Reading a minibinder interface on a bacterial exonuclease domain protein

The starting design is a helical minibinder of 77 residues that lays its third and fourth helices against the target, 3'-5' exonuclease domain-containing protein 2 from Burkholderiales.

Target sequence: MSAVPEEEDLPPYEGITLDDIVLVKTEAEAAQALAALSNADVVGFDTESKPTFTRGEESTGPHLVQLATESKAYLFQVGAKPQPAHVDVLRAVLESPAILKVGFGLGDDLRRLRAKLGIETQNVVDLSTTLRRRGERNTLGAKTAVARFFGQRLAKSKRITTTNWALPRLSEQQIRYAADDAHVALKIYRHWRANPPA

Starting binder sequence: SLERVEELAERAIRNNRPEDADEVFRELSRLAAGIDEEVAEEIRAFRRRLSRGMSEAERINILERFLIILRILRRAQ

This is the structural model for those sequences.
């Protein structure tokens, strides 16, 4: 018997409900998103990109950008010709030094946003390095963080992670997965801040 | 009108006058009922934070984001 409970045995992490996920389509929805995100001091942040499979193939991502408040997640599909209102919202939030963006493993996300959209993200905390315990060398993933801080199991699927995020219609599973990745980062950050290590 | 509020916001930002932000936020609150209820609720939340004493830098940052919101709403109409 393991001295540490198996992750599969932990109670499930209850993610954000579908009703609180906005897949931003219209300019009105973009305005709603920016208004809500501008009211936040901290937002959860993540991106998804279509995998590359061919030698020398450059990523065309990010294809999805997720920004979460305490209560909602806003998802922006970024195609080859991104909608100007969506880019305006993303730039306004991501480049704002007044809004902290928190997420797990953001190096590629930041690089891809700069390359594709010219967005220079400001005021970022990468929880994968920030939450490491004394003596830990490896980065921390969201699943491990949820187990460590909440004693819960975050559902992760390699199959969903490697799906085609560039398709115009995302599945419900993709939408939930992407929204949870951004929102859970915010929840972990809030918990960590409220319970600083001694 | 949204056009008038946009003009006020641009002037406040250009002149670096965060004290003028109160006028912009008042005008947005007046227009809120006709715009979009979710945006209107967030504008009311901004007003509450302003009442509790925003810093000068925060006021300018909020005005910049409001300007973007106004431009998006104008395009949606």
């Amino acid at each position: 018997m393991s001295a540490v409970p198996e992750e599969e045995d932990l109670p499930p992490y209850e993610g954000i409900t579908l009703d609180d996920i906005v897949l931003v389509k219209t300019e009105a929805e973009a305005a709603q998103a920016l208004a809500a995100l501008s009211n936040a001091d901290v937002v959860g942040f993540d991106t998804e990109s279509k995998p590359t499979f061919t030698r020398g193939e450059e990523s065309t991502g990010p294809h999805l950008v997720q920004l979460a408040t305490e209560s909602k997640a806003y998802l922006f599909q970024v195609g080859a010709k991104p909608q100007p209102a969506h880019v305006d919202v993303l730039r306004a939030v991501l480049e704002s030094p007044a809004i902290l963006k928190v997420g797990f493993g953001l190096g590629d996300d930041l690089r891809r946003l700069r390359a594709k959209l010219g967005i220079e993200t400001q005021n970022v905390v990468d929880l994968s390095t920030t939450l490491r315990r004394r003596g830990e060398r490896n980065t921390l993933g969201a699943k491990t963080a949820v187990a460590r801080f909440f004693g819960q199991r975050l559902a992760k699927s390699k199959r969903i992670t490697t799906t085609n995020w560039a398709l115009p219609r995302l599945s419900e599973q993709q939408i939930r997965y992407a929204a949870d990745d951004a929102h859970v980062a915010l929840k972990i950050y809030r918990h960590w801040r409220a319970n600083p290590p001694a | 009108s949204l056009e008038r509020v946009e003009e006020l916001a641009e002037r406040a930002i250009r002149n670096n006058r965060p004290e003028d932000a109160d006028e912009v936020f008042r005008e947005l609150s007046r227009l809120a009922a006709g715009i979009d209820e979710e945006v209107a609720e967030e504008i009311r939340a901004f007003r509450r934070r302003l009442s509790r004493g925003m810093s000068e830098a925060e006021r300018i940052n909020i005005l910049e984001r409001f300007l973007i919101i106004l431009r998006i709403l104008r395009r949606a109409q």

All structures and effects on binding described here are computed, and none has been tested in an experiment.

The site centers on an alanine-rich target helix running from E27 to N39. Binder D36, E38 and V39 gather around target Q32, while binder E42, F46 and R49 meet target N39. On the binder's fourth helix, I68, I69, I72 and L73 cover a nonpolar patch formed by target A31, L34, A35 and A85. To one side, binder R65 hydrogen bonds to target S38 and S96. To the other, binder R75 forms salt bridges with target E27 and D88. Every mutation below is made in the binder, and each step builds on the running best, initially the starting design.

Problem: What happens with I69Y+R75T?

Solution: The variant ranks far lower, and no reliable bound structure emerges. Binder I69 had rested on target L34 and A35, where a tyrosine may be too bulky, and threonine cannot reproduce the salt bridges of binder R75. Either mutation could be responsible.

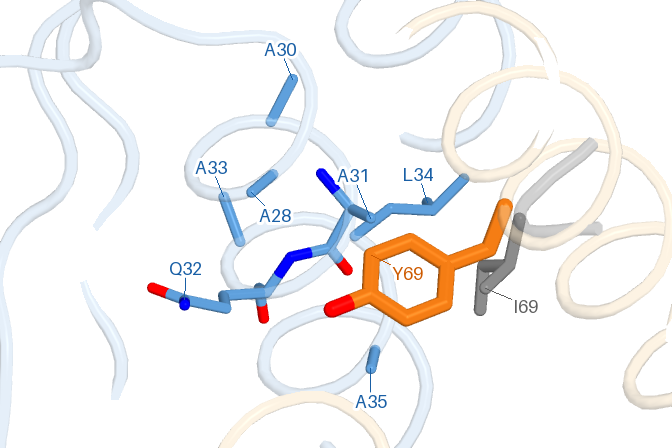
I69Y is overlaid on the earlier pose near target A31, L34 and A35, with the old side chain gray, the new one orange and target residues blue. Only one of the repeated predictions is pictured each time, with dashes for its possible hydrogen bonds; the text goes by what most predictions agree on, which may be fewer bonds.

Problem: How does E42V+R65L fare?

Solution: Predicted affinity falls, and the binder's placement becomes uncertain. Binder E42 had hydrogen bonded to target N39, and binder R65 to target S38 and S96. Valine and leucine side chains cannot make such bonds, so the loss may reflect polar partners left unsatisfied.

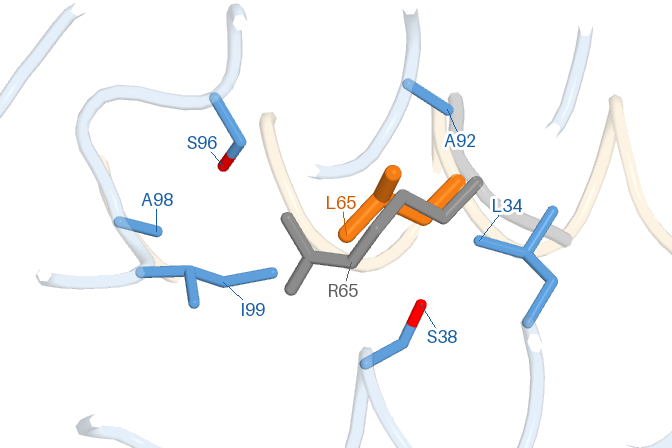
R65L is shown with target L34, S38, S96 and I99.

Problem: What does A45K+N61D do?

Solution: It ranks far higher and becomes the running best. Binder N61 had leaned on target A98, whereas D61 hydrogen bonds to target S96 in the same loop. A carboxylate is a good acceptor for a serine, which may explain the gain. Binder position 45 only grazes target N39 before and after, but the lysine's contribution cannot be separated out. The gain comes even though binder R75 loses its salt bridge to target D88 and binder A76 its backbone hydrogen bond to target E27.

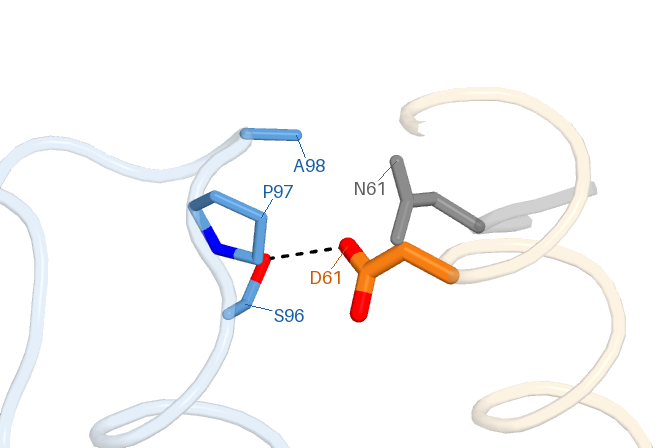
N61D is shown beside target S96, P97 and A98.

Problem: Where does E42I+F46Q+L73M land?

Solution: Predicted affinity falls sharply. Binder I42 still lies against target A35, A36 and N39, but the glutamate's hydrogen bonds to N39 are gone. Binder Q46 only skims that residue, and M73 hardly reaches target A31, which the leucine had covered. Packing by binder D36, E38 and V39 also thins, suggesting a general loosening along the target helix.

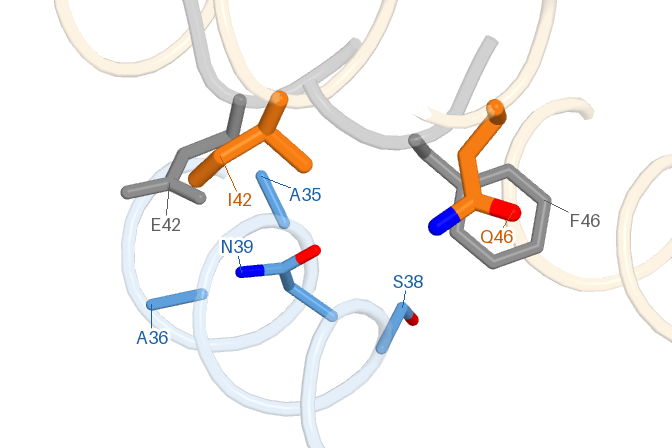
E42I and F46Q are shown with target A35, A36, S38 and N39.

Problem: What is the effect of I72V alone?

Solution: The design ranks lower. Binder V72 touches target E27, A31 and A85 just as isoleucine did, and binder R75 even regains its salt bridge to target D88. The contacts do not explain the drop, though valine, a carbon smaller, may fill the space less well.

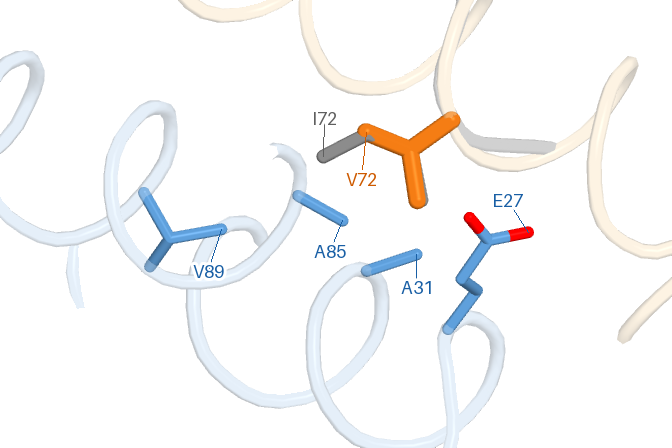
I72V is shown among target E27, A31, A85 and V89.

Problem: How does E38D+R75W compare with the running best?

Solution: Predicted affinity falls. Shortening binder E38 to aspartate leaves it almost out of reach of target Q32. Binder W75 keeps the arginine's packing against target E27 but gives up the salt bridge. Lost reach and lost charge pairing are both plausible causes.

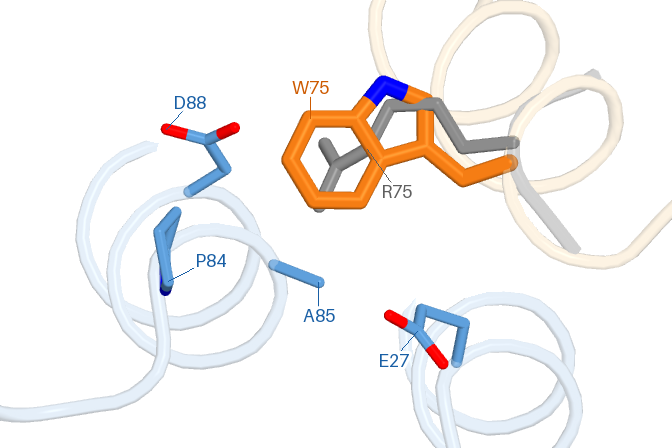
R75W is shown near target E27, A85 and D88.

Problem: What follows from I72L?

Solution: Predicted affinity rises, and this becomes the running best. Binder L72 keeps target E27 and A31 while trading A85 for A30, and binder A76 now settles against target A28. Leucine is the same size as isoleucine but branches farther from the backbone, so its shape probably suits this alanine-lined surface better.

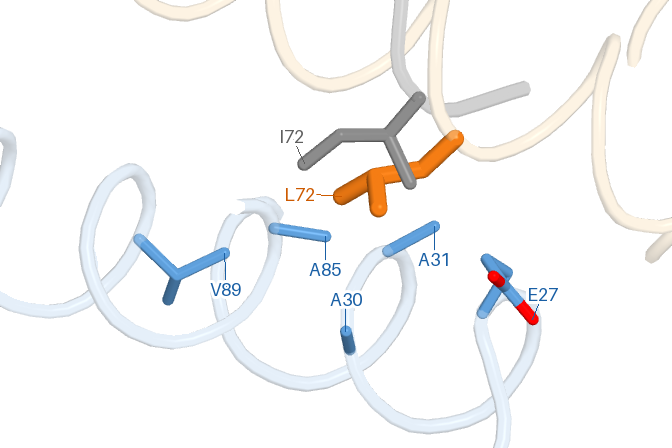
I72L is shown with target E27, A30, A31 and A85.

Problem: What about R49A+L72I?

Solution: This pair ranks far lower. Binder R49 had hydrogen bonded to target N39 and the backbone of target S38, while alanine makes no lasting contact. Binder I72 shifts from target A30 back to A85, and binder A76 leaves target A28. Undoing the previous gain probably accounts for part of the drop, and losing the arginine's bonds may add to it.

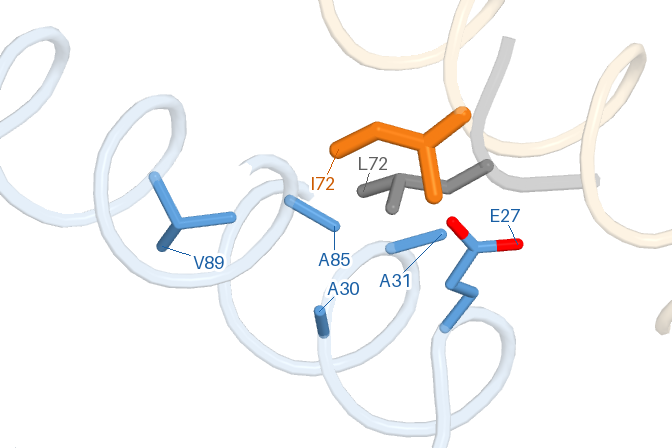
L72I is shown with target E27, A30, A31 and A85.

Problem: How does the design respond to R75Q+A76W?

Solution: It ranks lower. Binder Q75 lies against target E27 as the arginine did, and binder W76 adds target T26 to the alanine's contacts with E27 and A28. The contacts offer no clear reason for the decline, but they show that touching more of the target need not help.

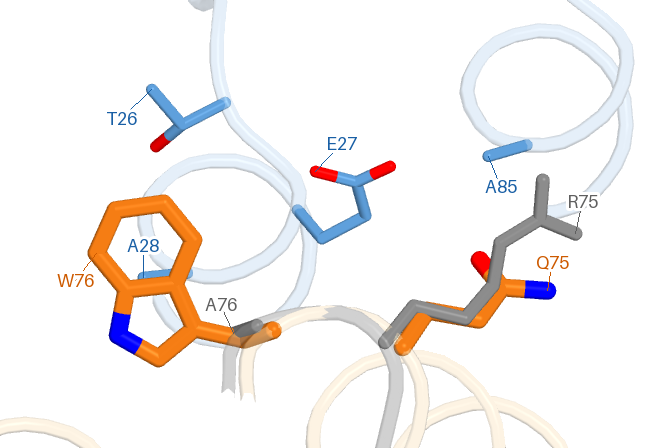
R75Q and A76W are shown beside target T26, E27 and A28.

Problem: What comes of E38H+F46D+L72N?

Solution: Predicted affinity drops steeply, with no dependable pose to inspect. Binder E38 had a salt bridge to target K72, binder F46 covered target S38 and N39, and binder L72 sat on target E27, A30 and A31. The mutations remove an acid from the first site and put polar groups in place of nonpolar packing at the others, any of which could be costly.

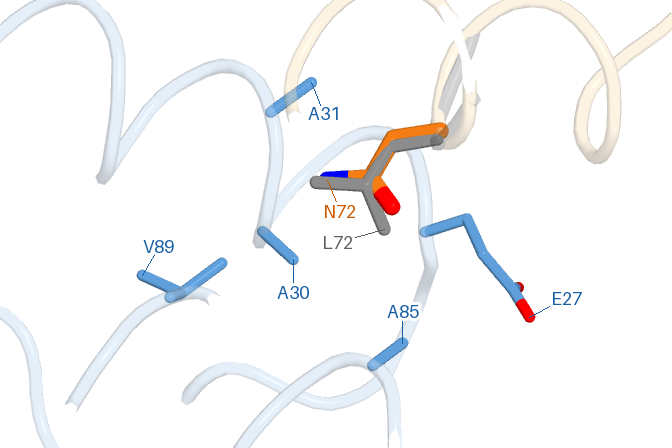
L72N is overlaid on the earlier pose near target E27, A30 and A31.

Problem: Where does D36M+R49Q+L72Y rank?

Solution: It ranks far lower, and its docking is unresolved. Methionine cannot replace the hydrogen bond from binder D36 to target Q32, and glutamine has less reach than binder R49 toward target S38 and N39. Tyrosine may also crowd the target alanines beneath binder position 72. These explanations cannot be told apart here.

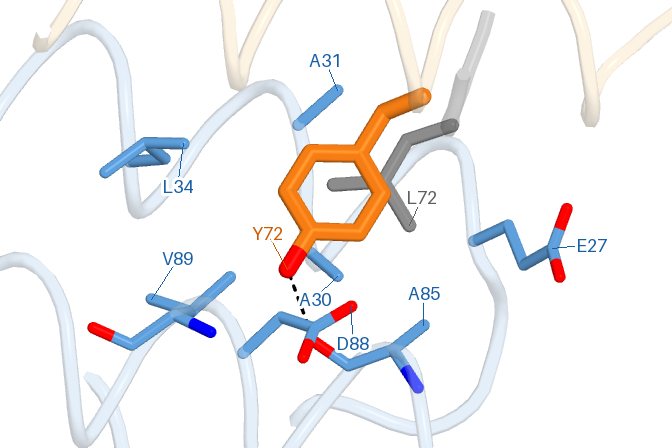
L72Y is shown among target E27, A30, A31, L34 and A85.

Problem: What does I68W do by itself?

Solution: Predicted affinity falls a long way. Binder I68 had touched target L34 and D88, but tryptophan keeps only D88. Binder R65 also loses target L34, and binder L72 loses target E27. This single mutation accounts for the result, probably because the large ring cannot nestle against L34 and disturbs its neighbors.

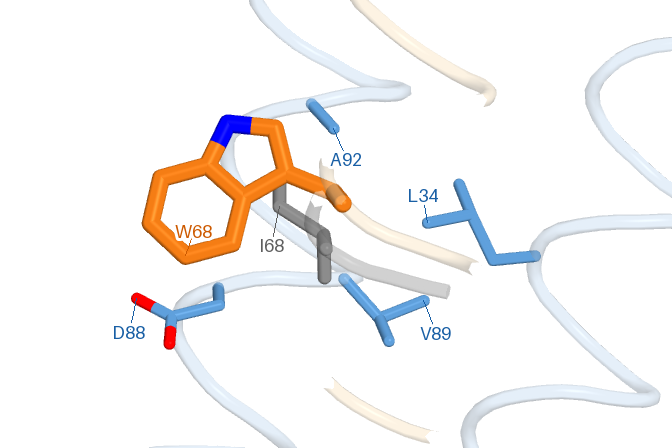
I68W is shown with target L34, D88, V89 and A92.

Problem: How does F46Y+R65N+L72N turn out?

Solution: The variant ranks far lower and has no trustworthy bound arrangement. Binder R65 had packed against target L34, S38 and A92 while hydrogen bonding to S38 and S96, a span probably beyond asparagine. Binder N72 brings an amide to the alanine patch, and Y46 adds a hydroxyl to the ring that lay on target S38 and N39. No single mutation can be blamed.

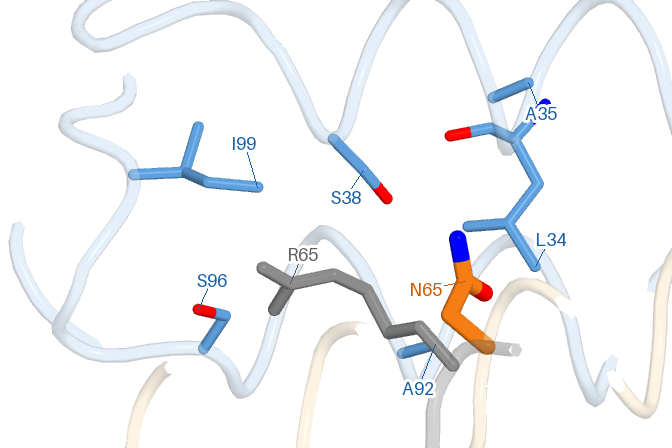
R65N is overlaid on the earlier pose near target L34, S38, A92 and S96.

Problem: What happens with F46M+I69V+R75N?

Solution: Predicted affinity rises sharply, making this the running best. Binder M46 keeps target N39 but lets go of S38, V69 still covers target L34 and A35, and N75 still rests on target E27. Binder F66, itself unchanged, now reaches target A35 and S38, although binder R65 loses target L34. The smaller side chains may let the helices seat differently and bring F66 in, but the credit belongs to the set.

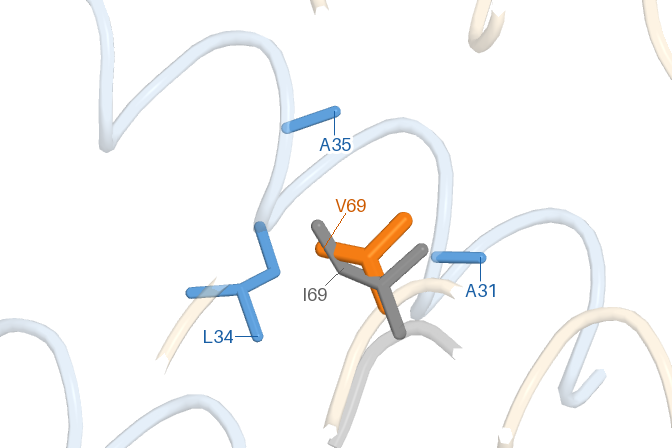
I69V is shown against target A31, L34 and A35.

Problem: What is the result of L72A+A76G?

Solution: The design ranks lower. Binder L72 had by now been touching target E27, A30, A31 and A85, and alanine retains only E27 and A31. Binder G76 leaves target A28 and scarcely meets E27, while binder V39 loses target A31. The trimming probably leaves the patch underfilled, and glycine may also weaken the helix end.

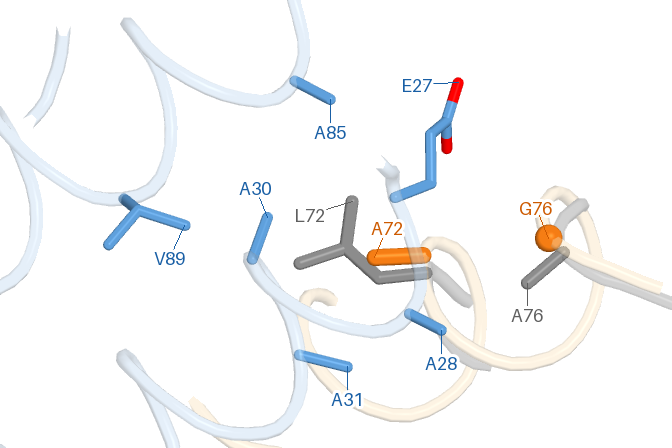
L72A and A76G are shown with target E27, A28, A30, A31 and A85.

Problem: How does E38K+I62V+L72H fare?

Solution: Predicted affinity falls heavily, and no convincing pose is found. Binder K38 puts a positive charge where glutamate had paired with target K72, which could cause repulsion. Binder H72 brings a polar ring to the alanines that leucine covered. Binder I62 had no persistent target contact, so any effect of its mutation may be indirect.

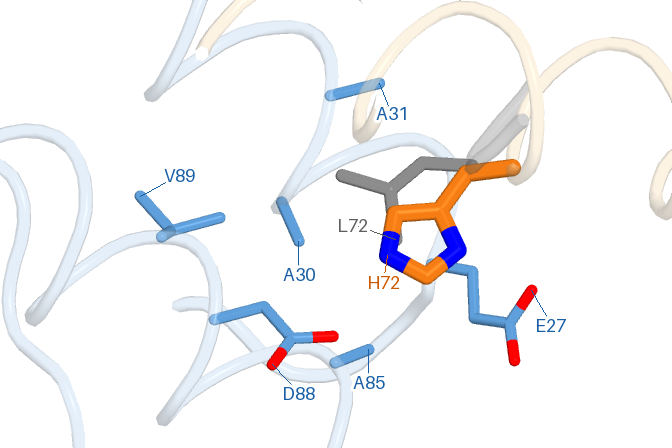
L72H is shown among target E27, A30, A31 and A85.

Problem: What does M46Q do?

Solution: Predicted affinity is essentially unchanged, and the running best keeps methionine. Binder Q46 replaces packing on target N39 with a hydrogen bond, while binder R49 loses its bond to that residue's backbone. The gain and loss may cancel. This also cautions against blaming glutamine alone for the fall with E42I+F46Q+L73M.

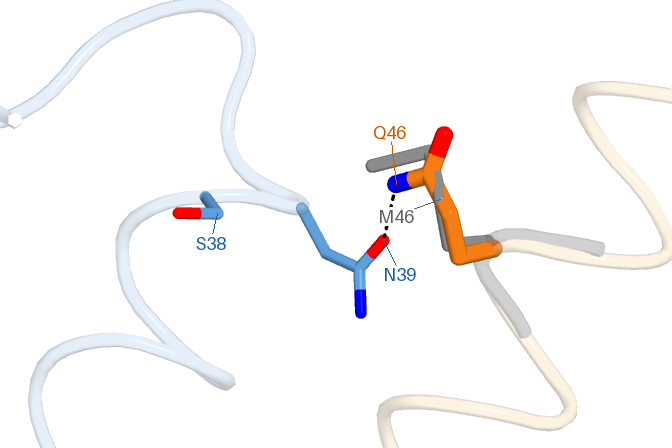
M46Q is shown beside target S38 and N39.

The best design overall carries A45K+F46M+N61D+I69V+I72L+R75N. It ranks far higher than the start, and its interface is predicted with confidence.

Final binder sequence: SLERVEELAERAIRNNRPEDADEVFRELSRLAAGIDEEVAEEIRKMRRRLSRGMSEAERIDILERFLIVLRLLRNAQ

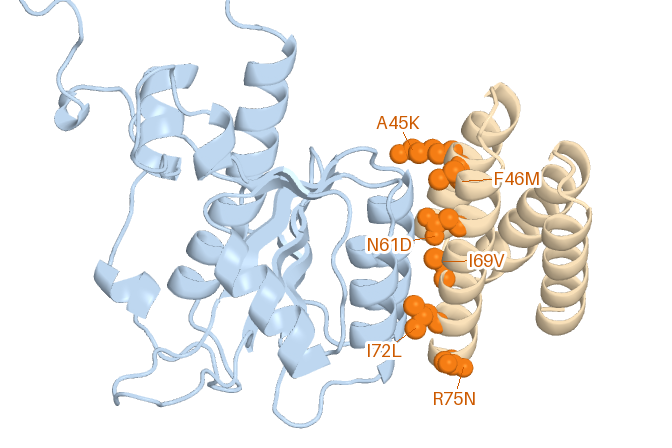
The final complex shows the target in pale blue and the binder in pale orange, with side chains that differ from the start as orange spheres.

For this target, the predictions favor modest aliphatic side chains over the patch of target A30, A31, L34, A35 and A85. The clearest evidence comes from single mutations: at binder position 72, leucine outranks isoleucine, which outranks valine, and at position 68 isoleucine far outranks tryptophan. Binder V69, L73 and F66 complete the nonpolar face, with A76 at its edge.

Around that patch, the predictions favor polar side chains that reach their partners: binder D36 for target Q32, E38 for target K72, E42 and R49 for target N39, R65 for target S38 and S96, and D61 for target S96. This evidence is less direct, since these positions changed only in combinations. Binder position 46 accepts methionine or glutamine about equally, and position 75 can do without a salt bridge.

The predictions discourage adding bulky rings at binder positions 68, 69, 72 and 76, shrinking position 72 or making it polar, and removing the hydrogen bonds and charge pairing around the rim at positions 36, 38, 42, 49 and 65.